Designing an antibody Fv against Cas2

The target is Cas2 from a Clostridiaceae bacterium, a CRISPR-associated endoribonuclease. Its binding site spans a helix rich in arginine and lysine, the strand that follows, and a stretch near the C-terminus.

Target sequence: MLVLVSYDVETKNLQGQRRLRKISRICLKYGIRVQNSVFECHVNASQKITLTQEILSVADLTCDSIRIYEMGNRYKGRVEHYGIKSTDDVKSDVIIV

Starting design: VH: EVQLQQSGAELVRPGALVKLSCKASGFTFTGDFMHWVKQRPEQGLELIGWISPGIGYTIYDPKFQDKASITADTSSNTAYLQLSSLTSEDTAVYYCARLDDDDRDYWGQGTTLTVSS VL: DIKMTQSPSSMSASLGESVTITCKASRDILGFLSWYQQKPWKSPKTLIYYADNLADGVPSRFSGSGSGQDYSLTISSLESDDTATYYCLQLWAQPGTFGSGTKLELK

Folding the sequences together gives this model.
Amino acid sequence: MLVLVSYDVETKNLQGQRRLRKISRICLKYGIRVQNSVFECHVNASQKITLTQEILSVADLTCDSIRIYEMGNRYKGRVEHYGIKSTDDVKSDVIIV
Amino acid sequence: EVQLQQSGAELVRPGALVKLSCKASGFTFTGDFMHWVKQRPEQGLELIGWISPGIGYTIYDPKFQDKASITADTSSNTAYLQLSSLTSEDTAVYYCARLDDDDRDYWGQGTTLTVSS
Amino acid sequence: DIKMTQSPSSMSASLGESVTITCKASRDILGFLSWYQQKPWKSPKTLIYYADNLADGVPSRFSGSGSGQDYSLTISSLESDDTATYYCLQLWAQPGTFGSGTKLELK
């Protein structure tokens, strides 16, 4: 399934910048950055639970805002992008083992 | 105590296929990334791509998407780089590395690949 | 895709001098930049991670700075052991991009 992760992390201090870095690294294990704070993650149900737990282990919920959207399997043609791309179309292989 | 141990030097003919290996120890292989880096003789470093071994998700630089295949075997903590349709342009040292921007990086010793007719 | 512009491509300097190497990204990379030292026939060695954090075992005469698109590595009080090629790497945009390298030679 496609899961959209959007996060708004306080970055005025080094601790917030460190959290942004760690959350970005977690999301990149499962997918690609499509905007500065938005990730498209390709996961199964078990992996979605693990992804959520990893994000919450790093986030400071007193000053961070994190949204996770389950987009399902039929999301093609439902995503519109206007303006410049924040990342190129990078081919990726999902290895199911 | 972290080690990335790469396979030995390879001498291969043009058009062949080669599979290089990188065995990891001293960290949690399935919880991390593994990167592959190419360096041609007297040239700079080029990032080929990387894998998340625990998930199997792989990302490639577009320059290498039709040349390289990155895989991992979690039972042996080993990452692989497969290069196909070899030419003289593939003659290089290939490094595996665990690259992170908030932790200490680790580099393998490099594997020399020579493609000779 | 992010372009990394590293300069200079080569330089010579004397023992005890201070030198600065720069990397400019084509977009904001939010401090996701590392610096590496590579000596002939050796694997690269990490000097700096996340723009300005010194890696373990690296002398304090190495320092990193910068934000946004503009980053620098400064080596103060050059020693003969500093003869090497230096690279930056951005890991903000997938898959990541190395700078072209800076070859440093001591006079």
């Amino acid at each position: 399934m496609l899961v959209l992760v959007s996060y708004d992390v306080e970055t005025k201090n080094l601790q917030g910048q460190r959290r942004l870095r760690k959350i970005s690294r977690i999301c990149l294990k499962y997918g690609i950055r499509v905007q500065n704070s938005v990730f498209e993650c390709h996961v199964n149900a078990s992996q979605k639970i693990t992804l959520t737990q990893e994000i919450l282990s790093v986030a400071d919920l007193t000053c961070d805002s994190i949204r996770i959207y389950e987009m399902g399997n039929r999301y093609k043609g439902r995503v519109e992008h206007y303006g410049i791309k924040s990342t190129d179309d990078v081919k990726s292989d999902v290895i199911i083992v | 105590e972290v080690q990335l141990q790469q396979s030995g030097a390879e001498l291969v003919r043009p058009g062949a296929l080669v599979k290089l290996s990188c065995k990891a120890s001293g960290f949690t292989f399935t919880g991390d990334f593994m990167h592959w880096v190419k360096q041609r003789p007297e040239q700079g470093l080029e990032l080929i791509g990387w894998i998340s071994p625990g998930i199997g998700y792989t990302i490639y630089d577009p320059k290498f998407q039709d040349k390289a295949s990155i895989t991992a075997d979690t039972s042996s903590n080993t990452a692989y780089l497969q290069l196909s349709s070899l030419t003289s342009e593939d003659t290089a040292v290939y490094y595996c590395a665990r690259l992170d921007d908030d932790d200490r990086d680790y580099w393998g010793q490099g594997t020399t690949l020579t493609v000779s007719s | 895709d992010i372009k990394m512009t590293q300069s200079p491509s080569s330089m010579s300097a004397s023992l005890g001098e201070s030198v600065t190497i720069t990397c400019k990204a084509s977009r904001d990379i939010l401090g996701f930049l590392s610096w590496y030292q590579q000596k002939p026939w050796k694997s690269p060695k990490t000097l700096i991670y996340y723009a300005d954090n010194l890696a373990d075992g690296v002398p304090s005469r190495f320092s990193g700075s910068g934000s946004g698109q503009d980053y620098s590595l400064t080596i103060s009080s050059l020693e003969s052991d500093d003869t090497a090629t230096y690279y930056c790497l951005q890991l903000w945009a997938q898959p990541g991009t190395f700078g072209s390298g800076t070859k440093l030679e001591l006079k």

All structures and binding changes here are computational predictions, unconfirmed by measurement. Binder residues are labelled VH or VL, and all others belong to the target. Numbering is sequential along each chain. Each trial mutates the template, the best design so far, and is compared with it.

Trial 1. VH F33 packs on target R25, L28 and K29, while VH D101 contacts R21 and hydrogen-bonds to it through the backbone. Is VH F33Y with VH D101L likely to gain or lose affinity? Result: It is predicted to lose affinity, and no reliable pose emerges. An added hydroxyl may crowd the helix, or the acid near R21 may be missed; the trial cannot separate the two.

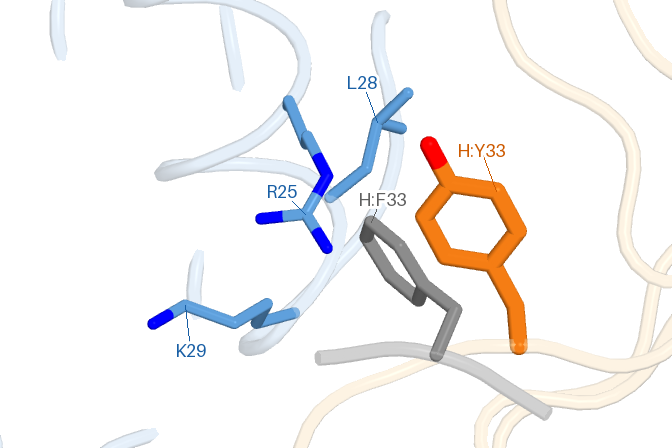
VH F33Y beside target R25, L28 and K29, with the old side chain gray, the new one orange and target residues blue. Here and below, any dashes link polar atoms that lie close in one sampled model; some don't hold up in repeat predictions, and the text doesn't count them.

Trial 2. VH I55, in CDR-H2, rests on target Y30. Does VH I55L hold the target more firmly? Result: No, less firmly in the prediction, with no dependable pose. Leucine is equally large but branches farther from the backbone, so shape probably matters here.

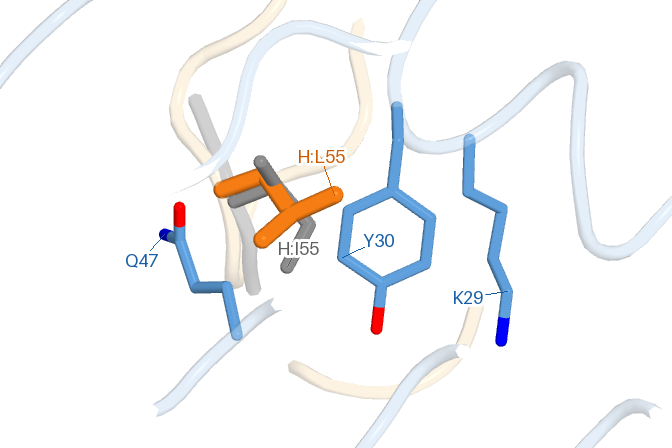
VH I55L laid onto the template's pose, near target K29, Y30 and Q47.

Trial 3. VH Y57 lies against target Y30, G31, S92 and V94. Can VH Y57F out-bind the template? Result: Yes, by a large predicted margin, and it becomes the template. The ring keeps those contacts and adds K29 and I32, while VL R27 now meets K85. Shedding the hydroxyl probably lets the ring settle more snugly between the helix end and the C-terminal strand.

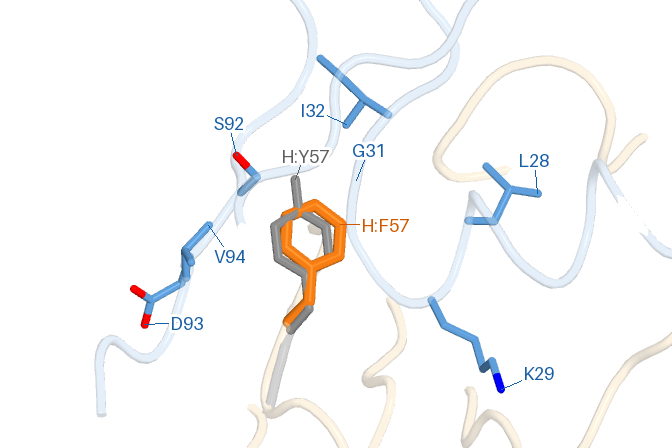
VH Y57F among target K29, G31, I32, S92 and V94.

Trial 4. VH I55 now touches target K29 and Y30. VL Q94 packs on L28 and I32 and hydrogen-bonds to the backbone of G31 and R33. What does VH I55D with VL Q94V do to binding? Result: Predicted binding weakens greatly, and the pose is uncertain. Valine cannot make glutamine's side-chain hydrogen bonds, and aspartate may be costly to bury; either could be responsible.

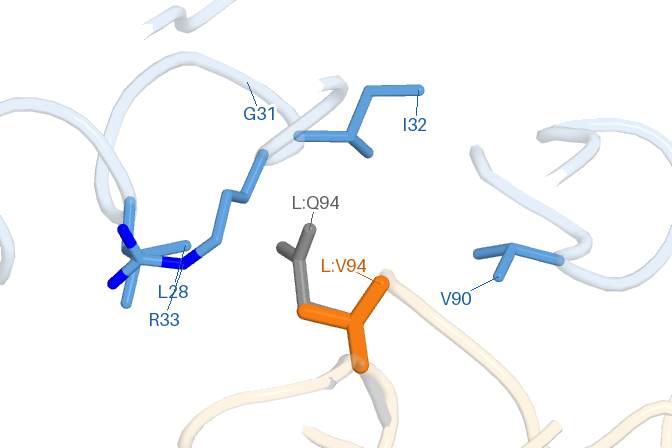
VL Q94V laid onto the template's pose, near target L28, G31, I32 and R33.

Trial 5. VH G31, in CDR-H1, only grazes target K29. Can VH G31S be adopted without losing binding? Result: Yes, predicted binding holds steady, but without a gain the template stays. Serine brushes R25 and K29, apparently too lightly to matter.

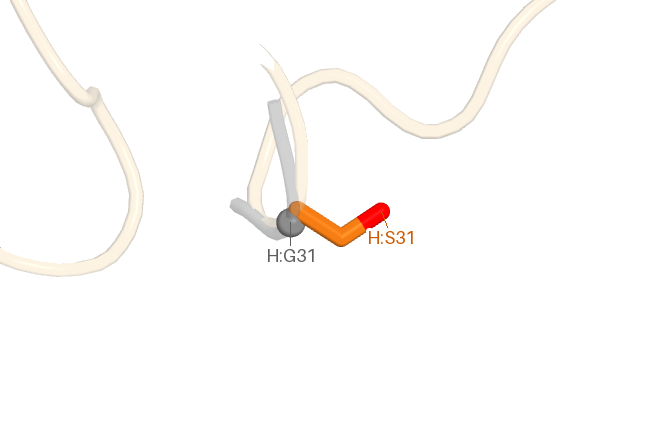
VH G31S, with no target residue close enough to draw.

Trial 6. VH S52 sits against target K29 and hydrogen-bonds to its backbone. Does VH S52E make the binder less sticky? Result: Yes, far less in the model, which finds no convincing pose. Although a lysine is nearby, glutamate is probably too long for this spot and cannot donate serine's hydrogen bond.

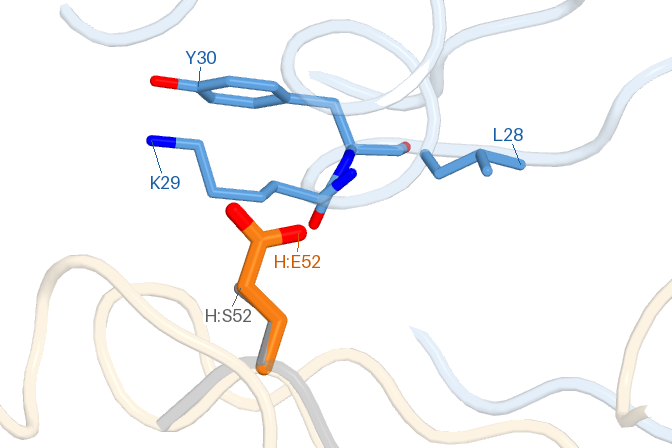
VH S52E laid onto the template's pose, near target L28, K29 and Y30.

Trial 7. VH I59 packs on target V90 and S92, and VH L99 just reaches R25. Should VH I59V with VH L99V raise or lower affinity? Result: The prediction is lower affinity. VH V59 only skims V90, K91 and S92, while VH V99 stays marginal. Looser packing at VH 59 is the likelier cause, though neither mutation is tested alone.

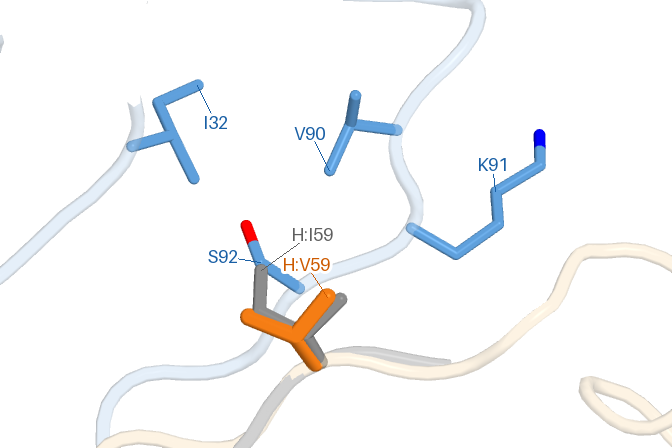
VH I59V beside target I32, V90, K91 and S92.

Trial 8. VH I55 contacts target K29 and Y30. Is the target bound more firmly with VH I55F? Result: No, it is predicted to be bound much less firmly, and no pose is trustworthy. Together with leucine's result, this suggests a space that suits compact side chains branched near the backbone.

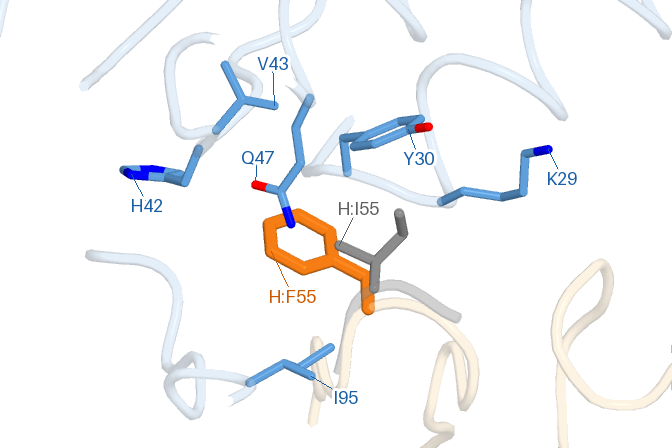
VH I55F near target K29, Y30, H42, Q47 and I95.

Trial 9. VH G31 lightly touches target K29, and VL L30 packs on N36. Can VH G31F with VL L30F beat the template? Result: No, predicted binding falls far short, without a settled pose. Either ring might crowd the interface or distort its loop.

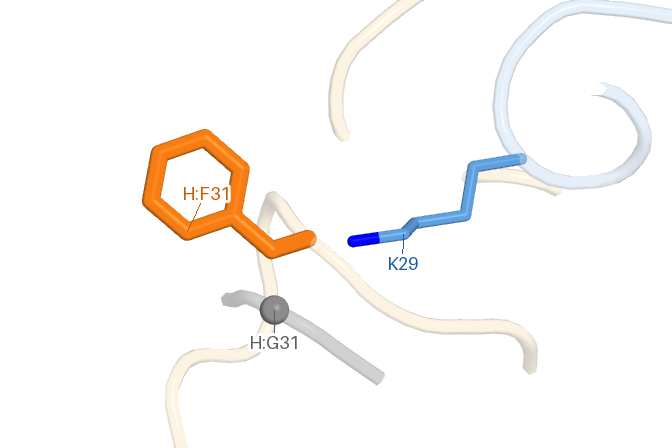
VH G31F beside target K29.

Trial 10. VH T58 makes a backbone-to-backbone hydrogen bond with target D93. How does VH T58D affect binding? Result: Predicted binding hardly changes, and the template stays. VH D58 loses that bond and merely grazes K91; VH F57 loses K29 and V94, and VH I59 loses V90. The contacts do not explain the tie.

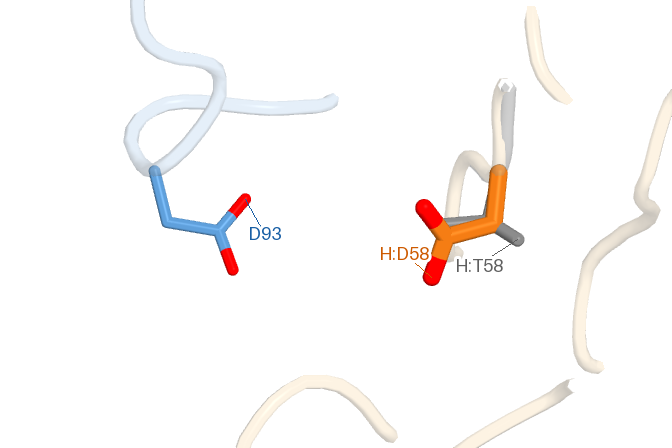
VH T58D beside target D93.

Trial 11. VL W92, in CDR-L3, packs on target R33 and N36, with a backbone hydrogen bond to R33. Is VL W92E safe for binding? Result: No, binding is expected to drop sharply. Glutamate forms a salt bridge with R33, but the pose shifts and VH F57 loses K29, Y30 and S92. The charge pair seems a poor substitute for a broad ring.

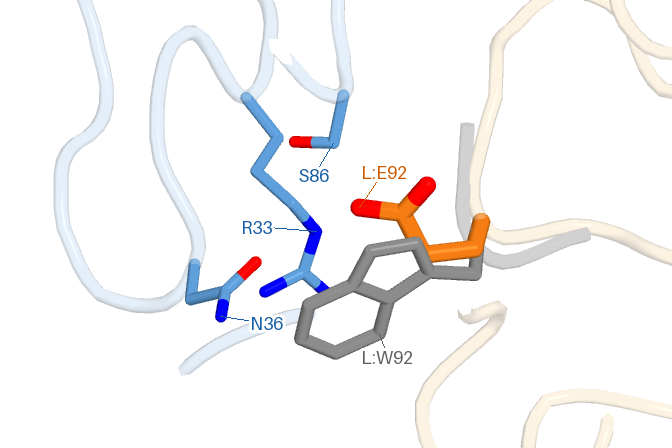
VL W92E near target R33, N36 and S86.

Trial 12. VH L99 is at the fringe of target R25, and VL Y50 packs on R21. Does VH L99Y with VL Y50D reduce stickiness? Result: Yes, the variant is predicted to be less sticky. Both positions keep their partners, and the VL gains contacts with L20 and S24. However, VH D32 loses its salt bridge to R25, VH F33 leaves R25, and VH F57 leaves K29. A loosened hold on the helix may explain the decline, whichever mutation causes it.

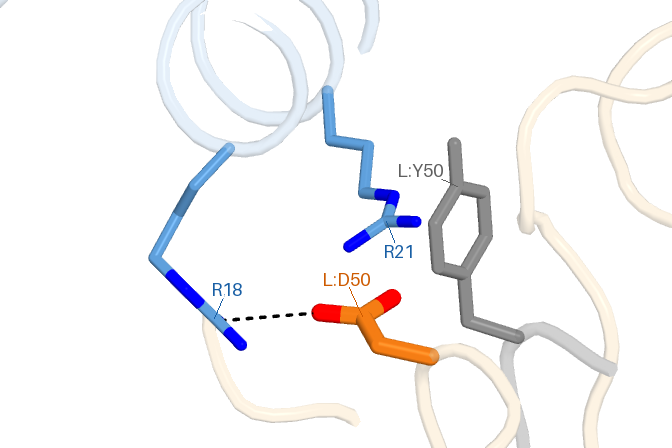
VL Y50D near target R18 and R21.

Trial 13. VH F57 packs on target K29 through I32, plus S92 and V94. Is VH F57D likely to gain or lose affinity? Result: A large loss is predicted, with no credible pose. A short, charged side chain presumably cannot fill the ring's place.

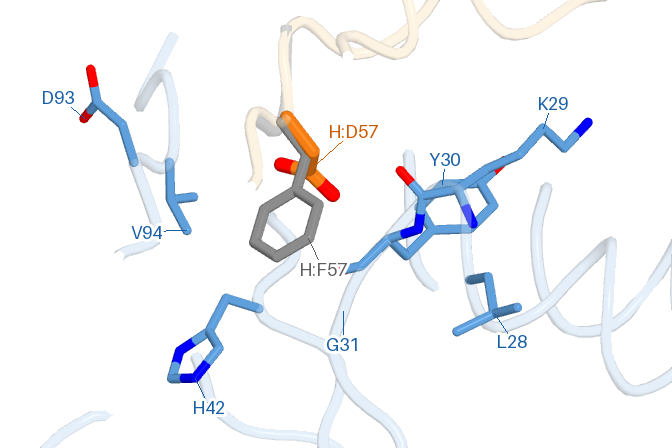
VH F57D laid onto the template's pose, near target K29, Y30, G31, D93 and V94.

Trial 14. VH S52 bonds to the backbone of target K29, and VL L30 rests on N36. Does VH S52E with VL L30P give a firmer grip? Result: No, the predicted grip is far weaker and the pose unresolved. VH S52E is similarly damaging alone, so the proline's effect is unknown.

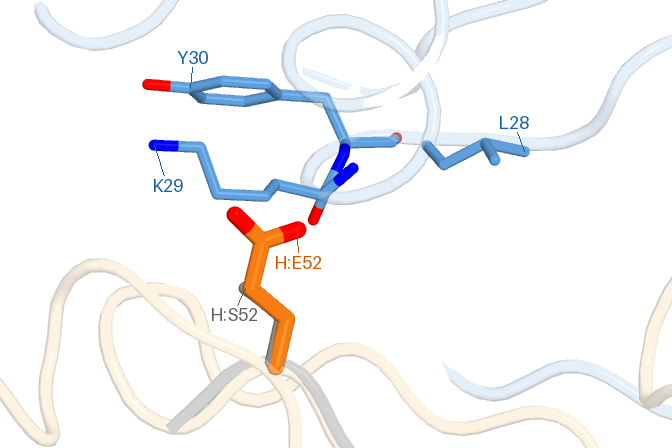
VH S52E laid onto the template's pose, beside target L28, K29 and Y30.

Trial 15. VH F57 spans target K29 through I32, S92 and V94, while VL Y50 lies on R21. Can VH F57W with VL Y50Q out-bind the template? Result: No, it falls short in the prediction. Tryptophan reaches H42 but gives up K29, I32 and V94, and VH Y60 loses a backbone bond with K91. VL Q50 still contacts R21. The larger ring may fit poorly, though the glutamine could share the blame.

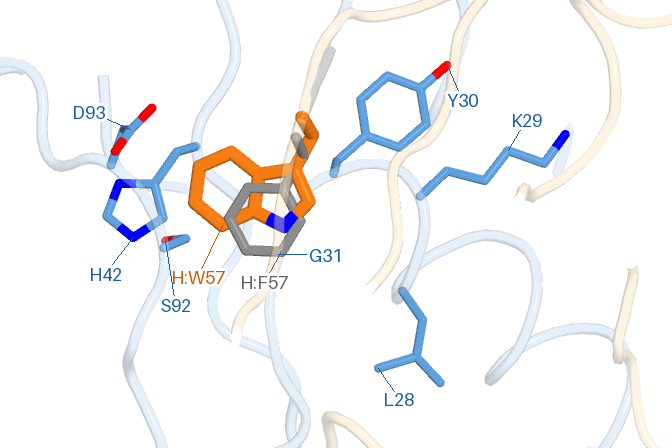
VH F57W among target Y30, G31, H42 and S92.

Trial 16. VL W92 covers target R33 and N36 and bonds to R33 through its backbone. What does VL W92F do to binding? Result: It strengthens predicted binding and becomes the template. Phenylalanine keeps all those interactions. VL F32 gains S24, while VL Q94 loses its L28 contact and its bond to G31. The smaller ring may fit more easily, but the contacts do not clearly explain the gain.

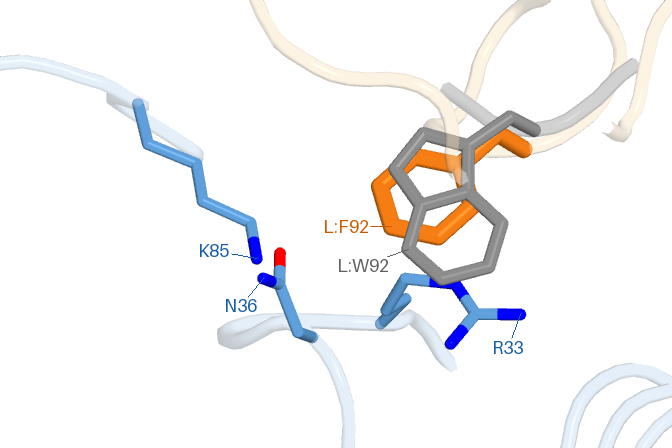
VL W92F beside target R33, N36 and K85.

Trial 17. VH I55 packs on target K29 and Y30, and VH T58 pairs with the backbone of D93. Can VH I55T with VH T58I be adopted without losing binding? Result: Yes, binding should improve by prediction, and both enter the template. VH T55 keeps the packing and adds a hydrogen bond to the K29 backbone. VH I58 keeps the backbone pairing and packs on D93 and I95. VH I51, VH G56 and VH T71 also engage I95, though VH D100 stops packing on R25. Both mutations plausibly help, but neither is isolated.

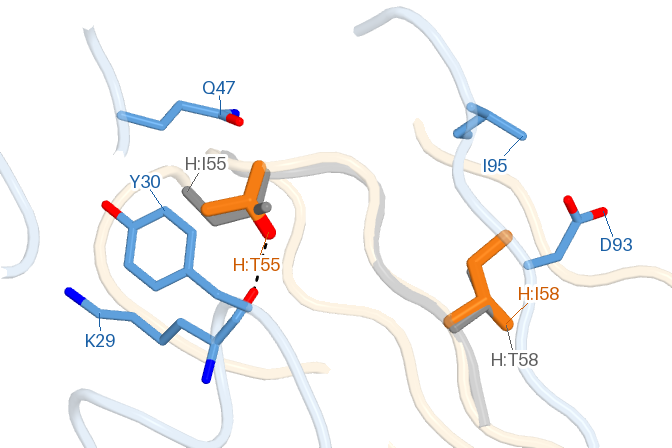
VH I55T and VH T58I near target K29, Y30, D93 and I95.

Trial 18. VL F92 packs on target R33 and N36, with a backbone bond to R33. Does VL F92E leave the binder less sticky? Result: Yes, less sticky in the model. Glutamate holds R33 but loses N36, and VH contacts with I95 and V97 drop away. Again, a ring appears to serve better than an acid here.

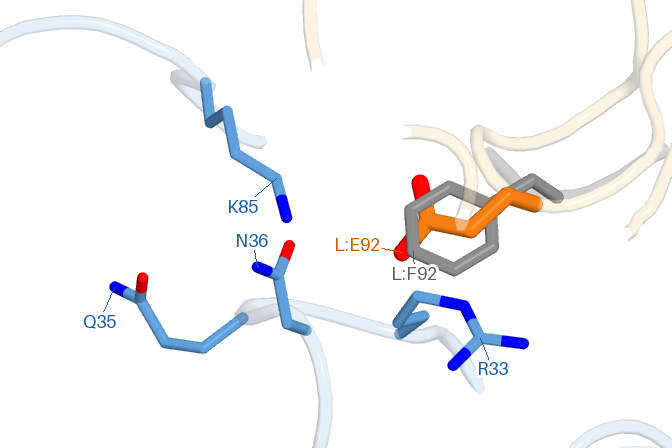
VL F92E near target R33, Q35, N36 and K85.

The best design comes from trial 17 and carries VH I55T, VH Y57F, VH T58I and VL W92F. It is predicted to bind far better than the start, with moderate confidence in its interface.

Final design: VH: EVQLQQSGAELVRPGALVKLSCKASGFTFTGDFMHWVKQRPEQGLELIGWISPGTGFIIYDPKFQDKASITADTSSNTAYLQLSSLTSEDTAVYYCARLDDDDRDYWGQGTTLTVSS VL: DIKMTQSPSSMSASLGESVTITCKASRDILGFLSWYQQKPWKSPKTLIYYADNLADGVPSRFSGSGSGQDYSLTISSLESDDTATYYCLQLFAQPGTFGSGTKLELK

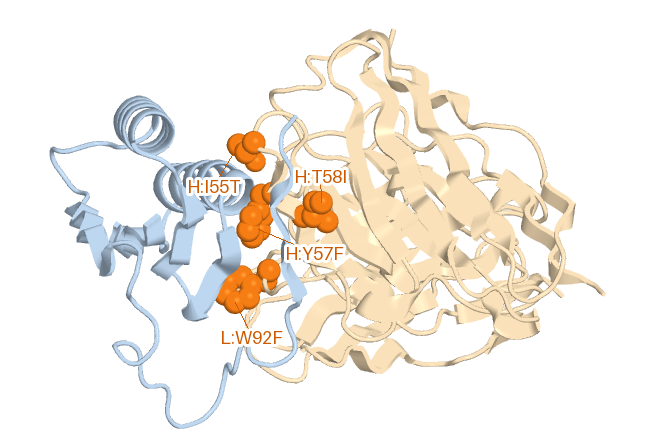
The final complex, with the target pale blue, the binder pale orange and the changed side chains as orange spheres.

The predictions favor a close-fitting CDR-H2: phenylalanine at VH 57 against target Y30 through I32, S92 and V94, and small hydrogen-bond donors, VH S52 and VH T55, at the K29 backbone. Isoleucines at VH 58 and 59 suit the C-terminal strand, although the evidence for these and for VH T55 comes from paired mutations. In the VL, phenylalanine is preferred at 92, over R33 and N36.

The best model also retains VL Q94 on the backbone of G31 and R33, VH F33 on the helix, and salt bridges from VH D32, VH D100 and VH D102 to the helix's arginines. Even so, no newly added acid improves predicted binding to this basic site. The predictions argue against acids at VH 52, VH 57 and VL 92, and against leucine or phenylalanine at VH 55.